# Fitting a minibinder to ribosomal protein uL23

A phenylalanine near the C-terminus marks this site on large ribosomal subunit protein uL23 from Symbiobacterium thermophilum. It belongs to a hydrophobic surface edged with charged residues, which a helical minibinder of 91 residues covers in the starting model.

Target sequence: MEARDIILKPLITEKSVAKMSEGKYAFKVRLDANKTQIKQAIEEIFGVTVVRVNTMRVRGKLRRQGKYIGRRSDWKKAIVQLKEGDSIKVFEGL

Starting binder: EFKFLKEVVRKANKGNEKRAEKRIKVYEKLYEYALTRDEKIKQELKKYYKDLTDDQLRFLADFIVEIAKQDGKPKISFDEAFSILLELKNN

Every structure and binding outcome here is a prediction, with no measured affinity behind it. Substitutions are always in the binder, and each variant is built on, and compared with, the best design so far.

## 1. K11L and F59M

K11, in binder helix 1, touches target A18. F59, in helix 4, fills a pocket lined by target I7, K9, P10, I45, F46 and F91. Predicted binding is essentially unchanged, so the starting design stays. L11 shifts to target V17, while M59 keeps I7, F46 and F91, apparently enough of the pocket.

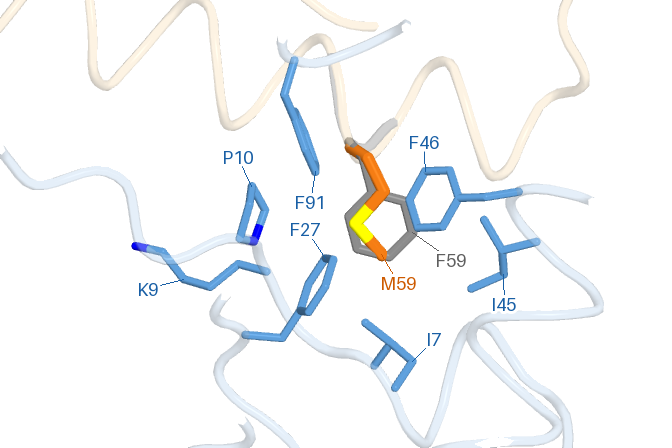
F59M beside target I7, F46 and F91, with the old side chain gray, the new one orange and target residues blue. Only one of the repeated predictions is pictured each time, with dashes for its possible hydrogen bonds; the text counts only contacts that most of the models share.

## 2. N13K, R23H and D55Y

N13 hydrogen-bonds to the backbone of target E92, R23 in helix 2 lies along the target's E92–L94 tail, and D55 in helix 4 meets target R4. The result is a large predicted loss. K13 keeps its bond, H23 bonds to the tail's backbone and Y55 adds target I45, but binder Y27 loses target V90 and G93. That disturbance may contribute, though no single substitution can be blamed.

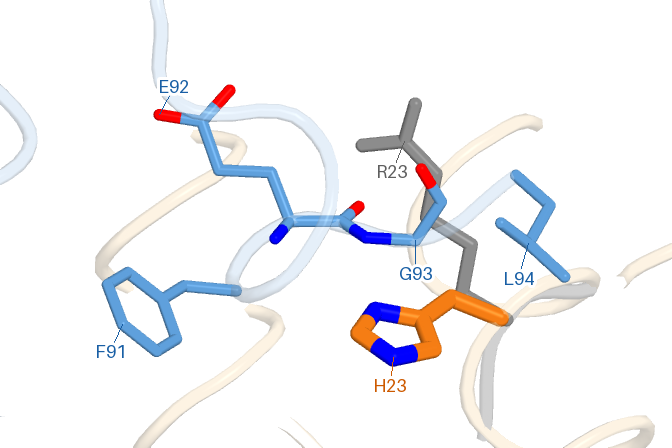
R23H beside target E92, G93 and L94.

## 3. E7Y

E7, in helix 1, rests against target E14, acid beside acid. This variant is predicted to bind more tightly and becomes the best design so far. Y7 hydrogen-bonds to the E14 backbone and covers target V17, so the gain probably comes from exchanging charge repulsion for packing.

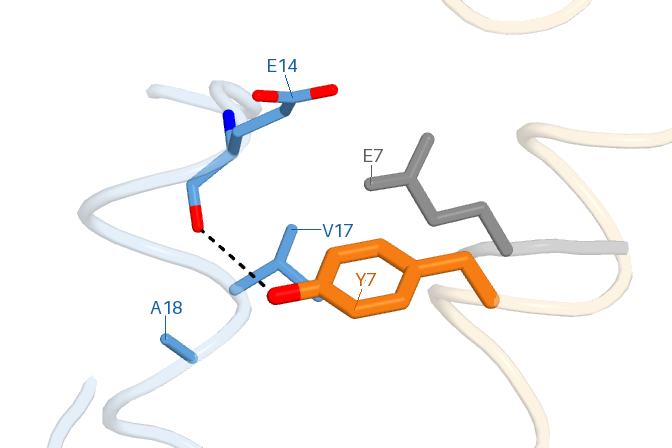
E7Y beside target E14, V17 and A18.

## 4. K11L and E66H

K11 now touches target V17, and E66 in helix 4 touches target I12. The pair brings a predicted loss. L11 adds target A18 and H66 bonds to the I12 backbone, but binder Y7 gives up its E14 bond and V17 contact. The new contacts may not repay that rearrangement.

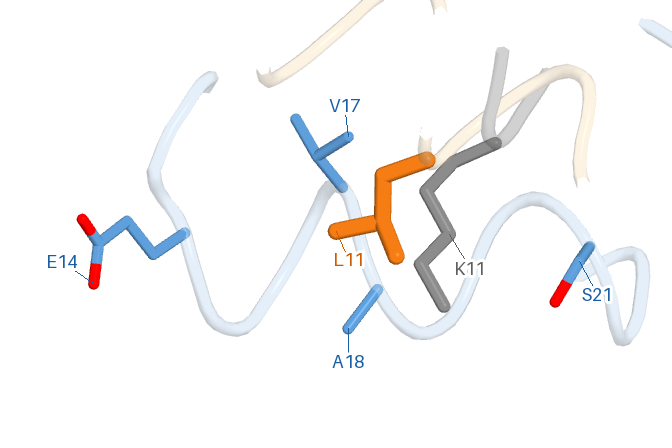
K11L near target V17, A18 and S21.

## 5. R23E

R23 lies against target E92 and G93. With its charge reversed, the design is predicted to bind more weakly. E23 has the same neighbours, which points to electrostatics: an acid now faces the acidic E92.

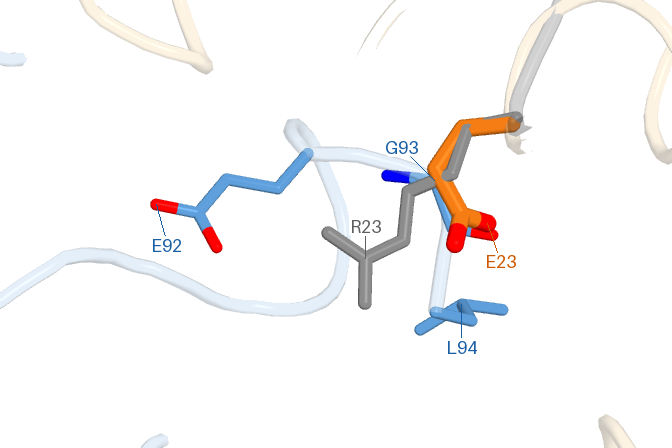
R23E beside target E92, G93 and L94.

## 6. F59D

F59 sits among target I7, K9, P10, F27, I45 and F46. The predicted loss is large. The binder adopts a different pose, with D59 only grazing target A18. Burying a carboxylate in that largely nonpolar pocket is presumably too costly.

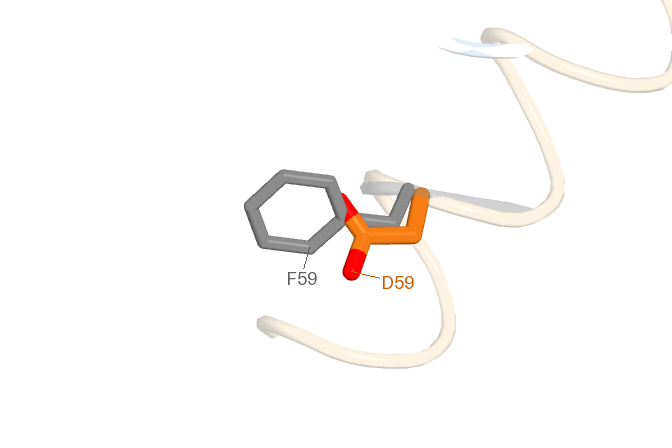
F59D, with the earlier binder superposed on the variant's pose.

## 7. F59P

The same pocket phenylalanine becomes proline, and predicted binding weakens. P59 reaches only target P10 and F46. It probably underfills the pocket and, lacking a backbone NH, may also strain helix 4.

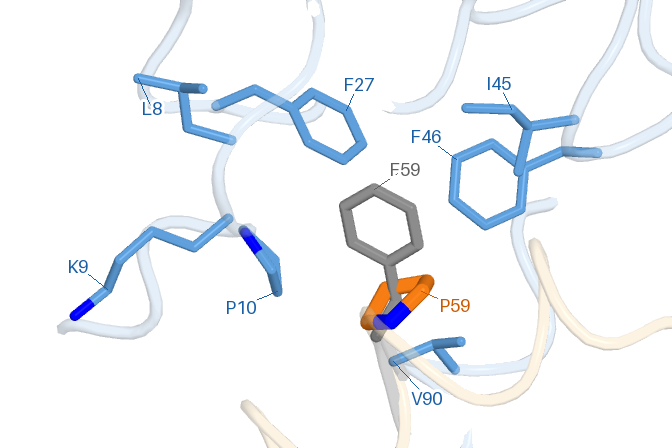
F59P near target P10, I45 and F46.

## 8. F59L and L60F

F59 occupies the pocket, and its neighbour L60 touches target V90. Predicted binding holds level, so the E7Y design stays. L59 retains target I7, K9, I45 and F46, and F60 remains on V90. The pocket seems not to require an aromatic ring.

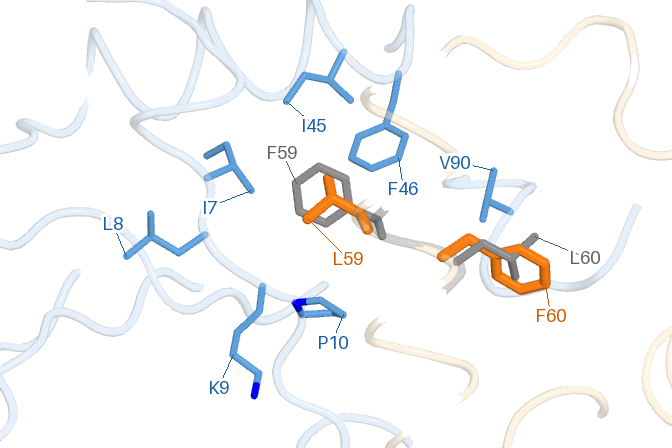
F59L and L60F near target I7, I45, F46 and V90.

## 9. R23G and F59M

R23 leans on target E92 and G93, while F59 fills the pocket. Together the substitutions give a predicted gain, and both are carried forward. G23 hardly reaches the tail, and M59 contacts target I7, I45 and F46. Binder D55 and Q56 gain packing against I45, and D62 against target K9. Helix 4 may settle better around methionine, but F59M brought no gain alongside K11L, and neither substitution is tested alone.

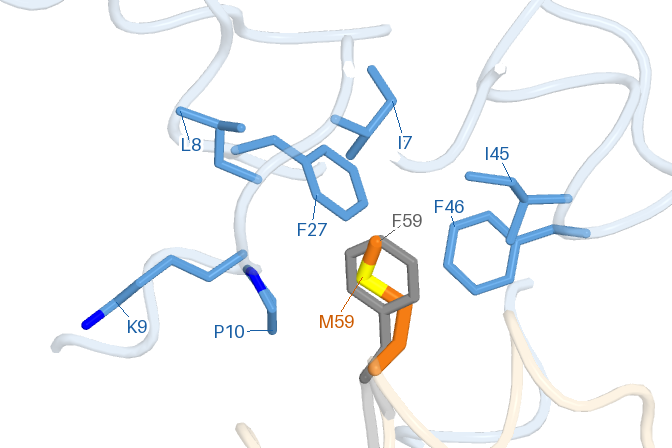
F59M among target I7, K9, I45 and F46.

## 10. Q56S

Q56, in helix 4, touches target I45 and hydrogen-bonds to its backbone. The prediction hardly moves, and glutamine stays. S56 drops that bond and contacts target F46, suggesting the bond is dispensable.

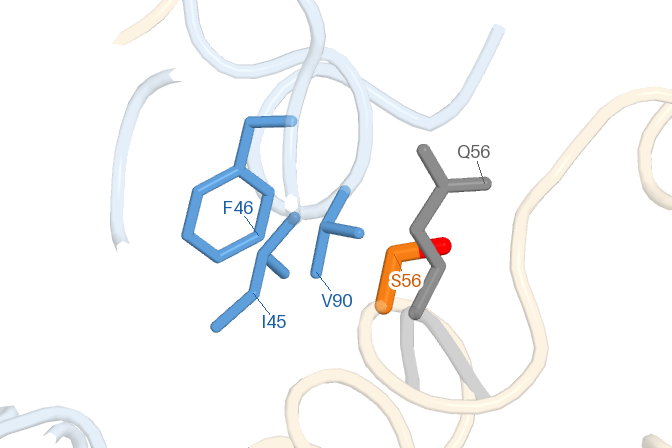
Q56S near target I45, F46 and V90.

## 11. G23T, R58E and E66M

G23 skims the target's tail, R58 in helix 4 sits near the like-charged target R4, and E66 touches target I12. A large predicted loss follows. The binder can no longer be placed reliably, so contacts cannot tell us which substitution is responsible.

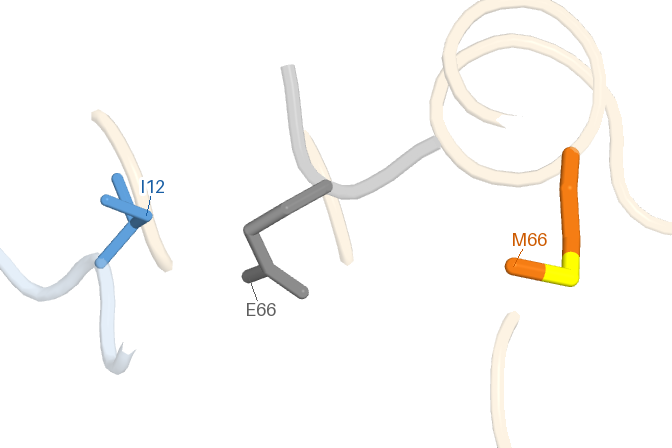
E66M beside target I12, with the variant superposed on the earlier design's pose.

## 12. F4L and Y49V

F4, in helix 1, covers target I12 and T13, and Y49 in helix 3 touches target L94. Predicted binding is much the same, and neither substitution is kept. L4 holds on to I12. V49 makes no lasting contact, but binder Y27 and Y48 pick up L94, perhaps compensating.

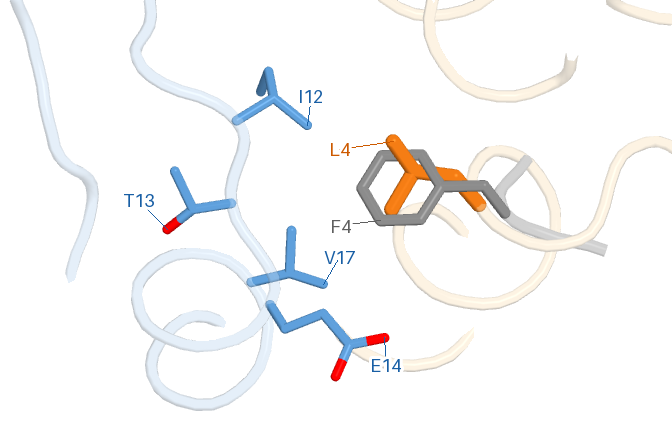
F4L near target I12, T13 and V17.

## 13. Y49L, D55T and L60V

Y49, D55 and L60 touch target L94, I45 and V90, respectively. The variant is predicted to bind about as well and is set aside. L49 nearly leaves L94, T55 meets target R4 and I45, and V60 stays on V90. These positions appear tolerant of such changes.

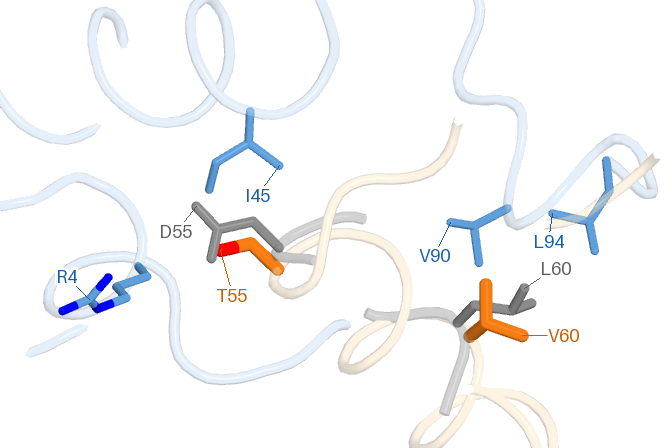
D55T and L60V near target R4, I45 and V90.

## 14. F4V and L52V

F4 lies over target I12 and T13, and the loop residue L52 touches target L94. There is no clear predicted change, so the best design so far stands. V52 still reaches L94, whereas V4 has no stable contact. A new hydrogen bond from binder Q70 to the I12 backbone may offset that.

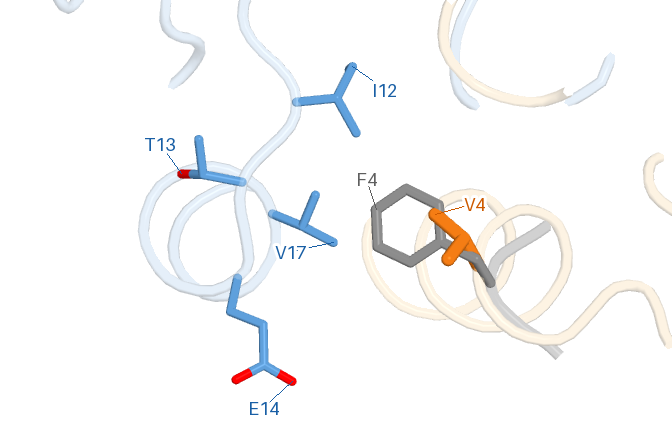
F4V near target I12, T13 and E14.

## 15. K11V, Y27H and L60H

K11 touches target V17, Y27 in helix 2 hydrogen-bonds to the backbone of target V90, and L60 rests on V90. Predicted affinity stays about level, and nothing is carried forward. V11 spreads over target V17, M20 and S21, H27 loses the bond, and H60 keeps V90. The gains and losses may cancel.

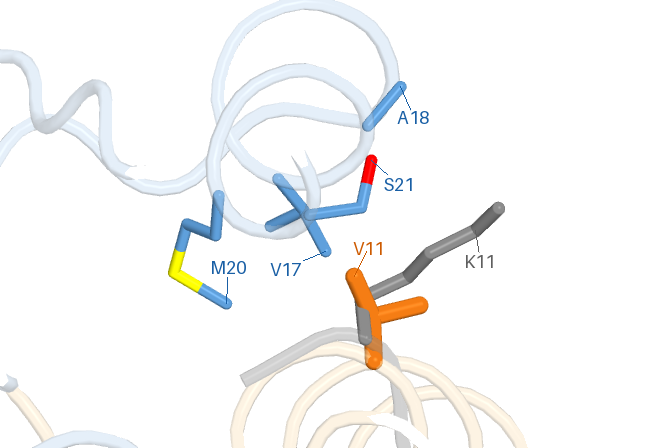
K11V near target V17, M20 and S21.

## 16. V8A, Y27F and I64L

V8, in helix 1, touches target V17 and M20. Y27 bonds to target V90 and touches G93, while I64 in helix 4 has no persistent target contact. This variant is predicted to bind more tightly, and all three substitutions are kept.

F27, lacking the hydroxyl, loses the bond but lies against target F91 and G93. A8 keeps V17, binder F4 gains target E14 and V17, and binder K11 forms a backbone hydrogen bond with target S21. L64 stays off the interface. A smaller residue 8 may let helix 1 approach more closely, though the individual contributions are unresolved.

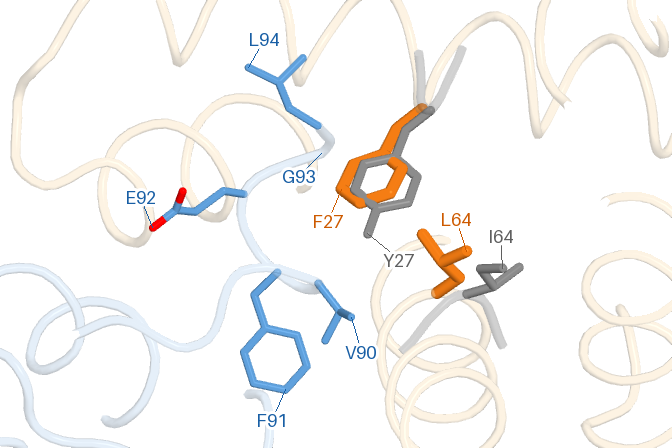
Y27F and I64L, shown with target V90, F91 and G93.

## 17. D55N

D55 touches target R4 and I45. Removing its charge leaves predicted binding about the same, and aspartate stays. N55 keeps only I45, so the R4 contact seems to add little.

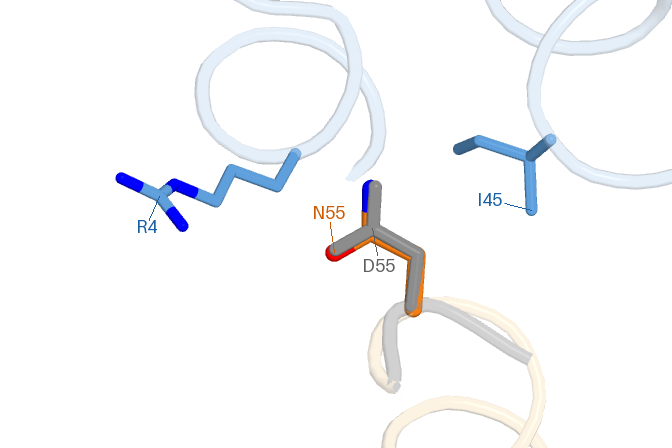
D55N near target R4 and I45.

## The resulting design

The overall best is variant 16, which carries E7Y, V8A, R23G, Y27F, F59M and I64L. It has a confidently modelled interface and shows a large predicted gain over the start.

Final binder: EFKFLKYAVRKANKGNEKRAEKGIKVFEKLYEYALTRDEKIKQELKKYYKDLTDDQLRMLADFLVEIAKQDGKPKISFDEAFSILLELKNN

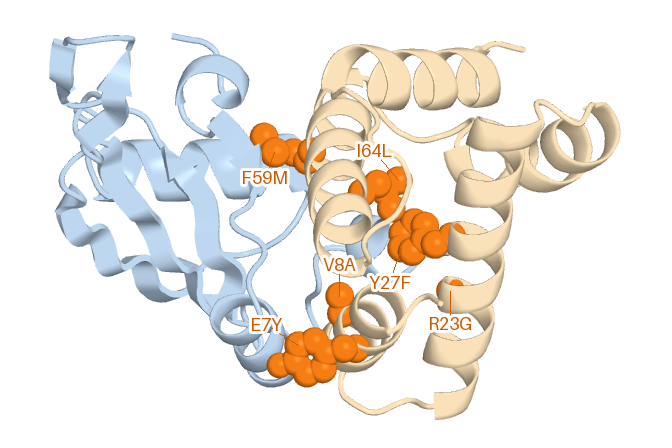
The final complex, with the target pale blue, the binder pale orange and side chains that differ from the start as orange spheres.

The predictions favor a sizeable hydrophobic side chain at binder position 59, seated against target I7, I45 and F46. Methionine, phenylalanine and leucine all serve, whereas proline and especially aspartate should be avoided. Further along helix 4, binder L60 and F63 extend the nonpolar contact over target V90, F91 and I12.

On helix 1, they favor tyrosine over glutamate at position 7, facing target E14 and V17, although several variants lose its hydrogen bond without predicted cost. An acid is likewise disfavored at position 23, beside target E92. Alanine at 8, glycine at 23 and phenylalanine at 27 are favored within the combinations tested, while positions 4, 49, 56 and 60 look more forgiving. Overall, the modelled site prefers a binder that fills its pocket, covers the surface around F91 and keeps negative charge away from E14 and E92.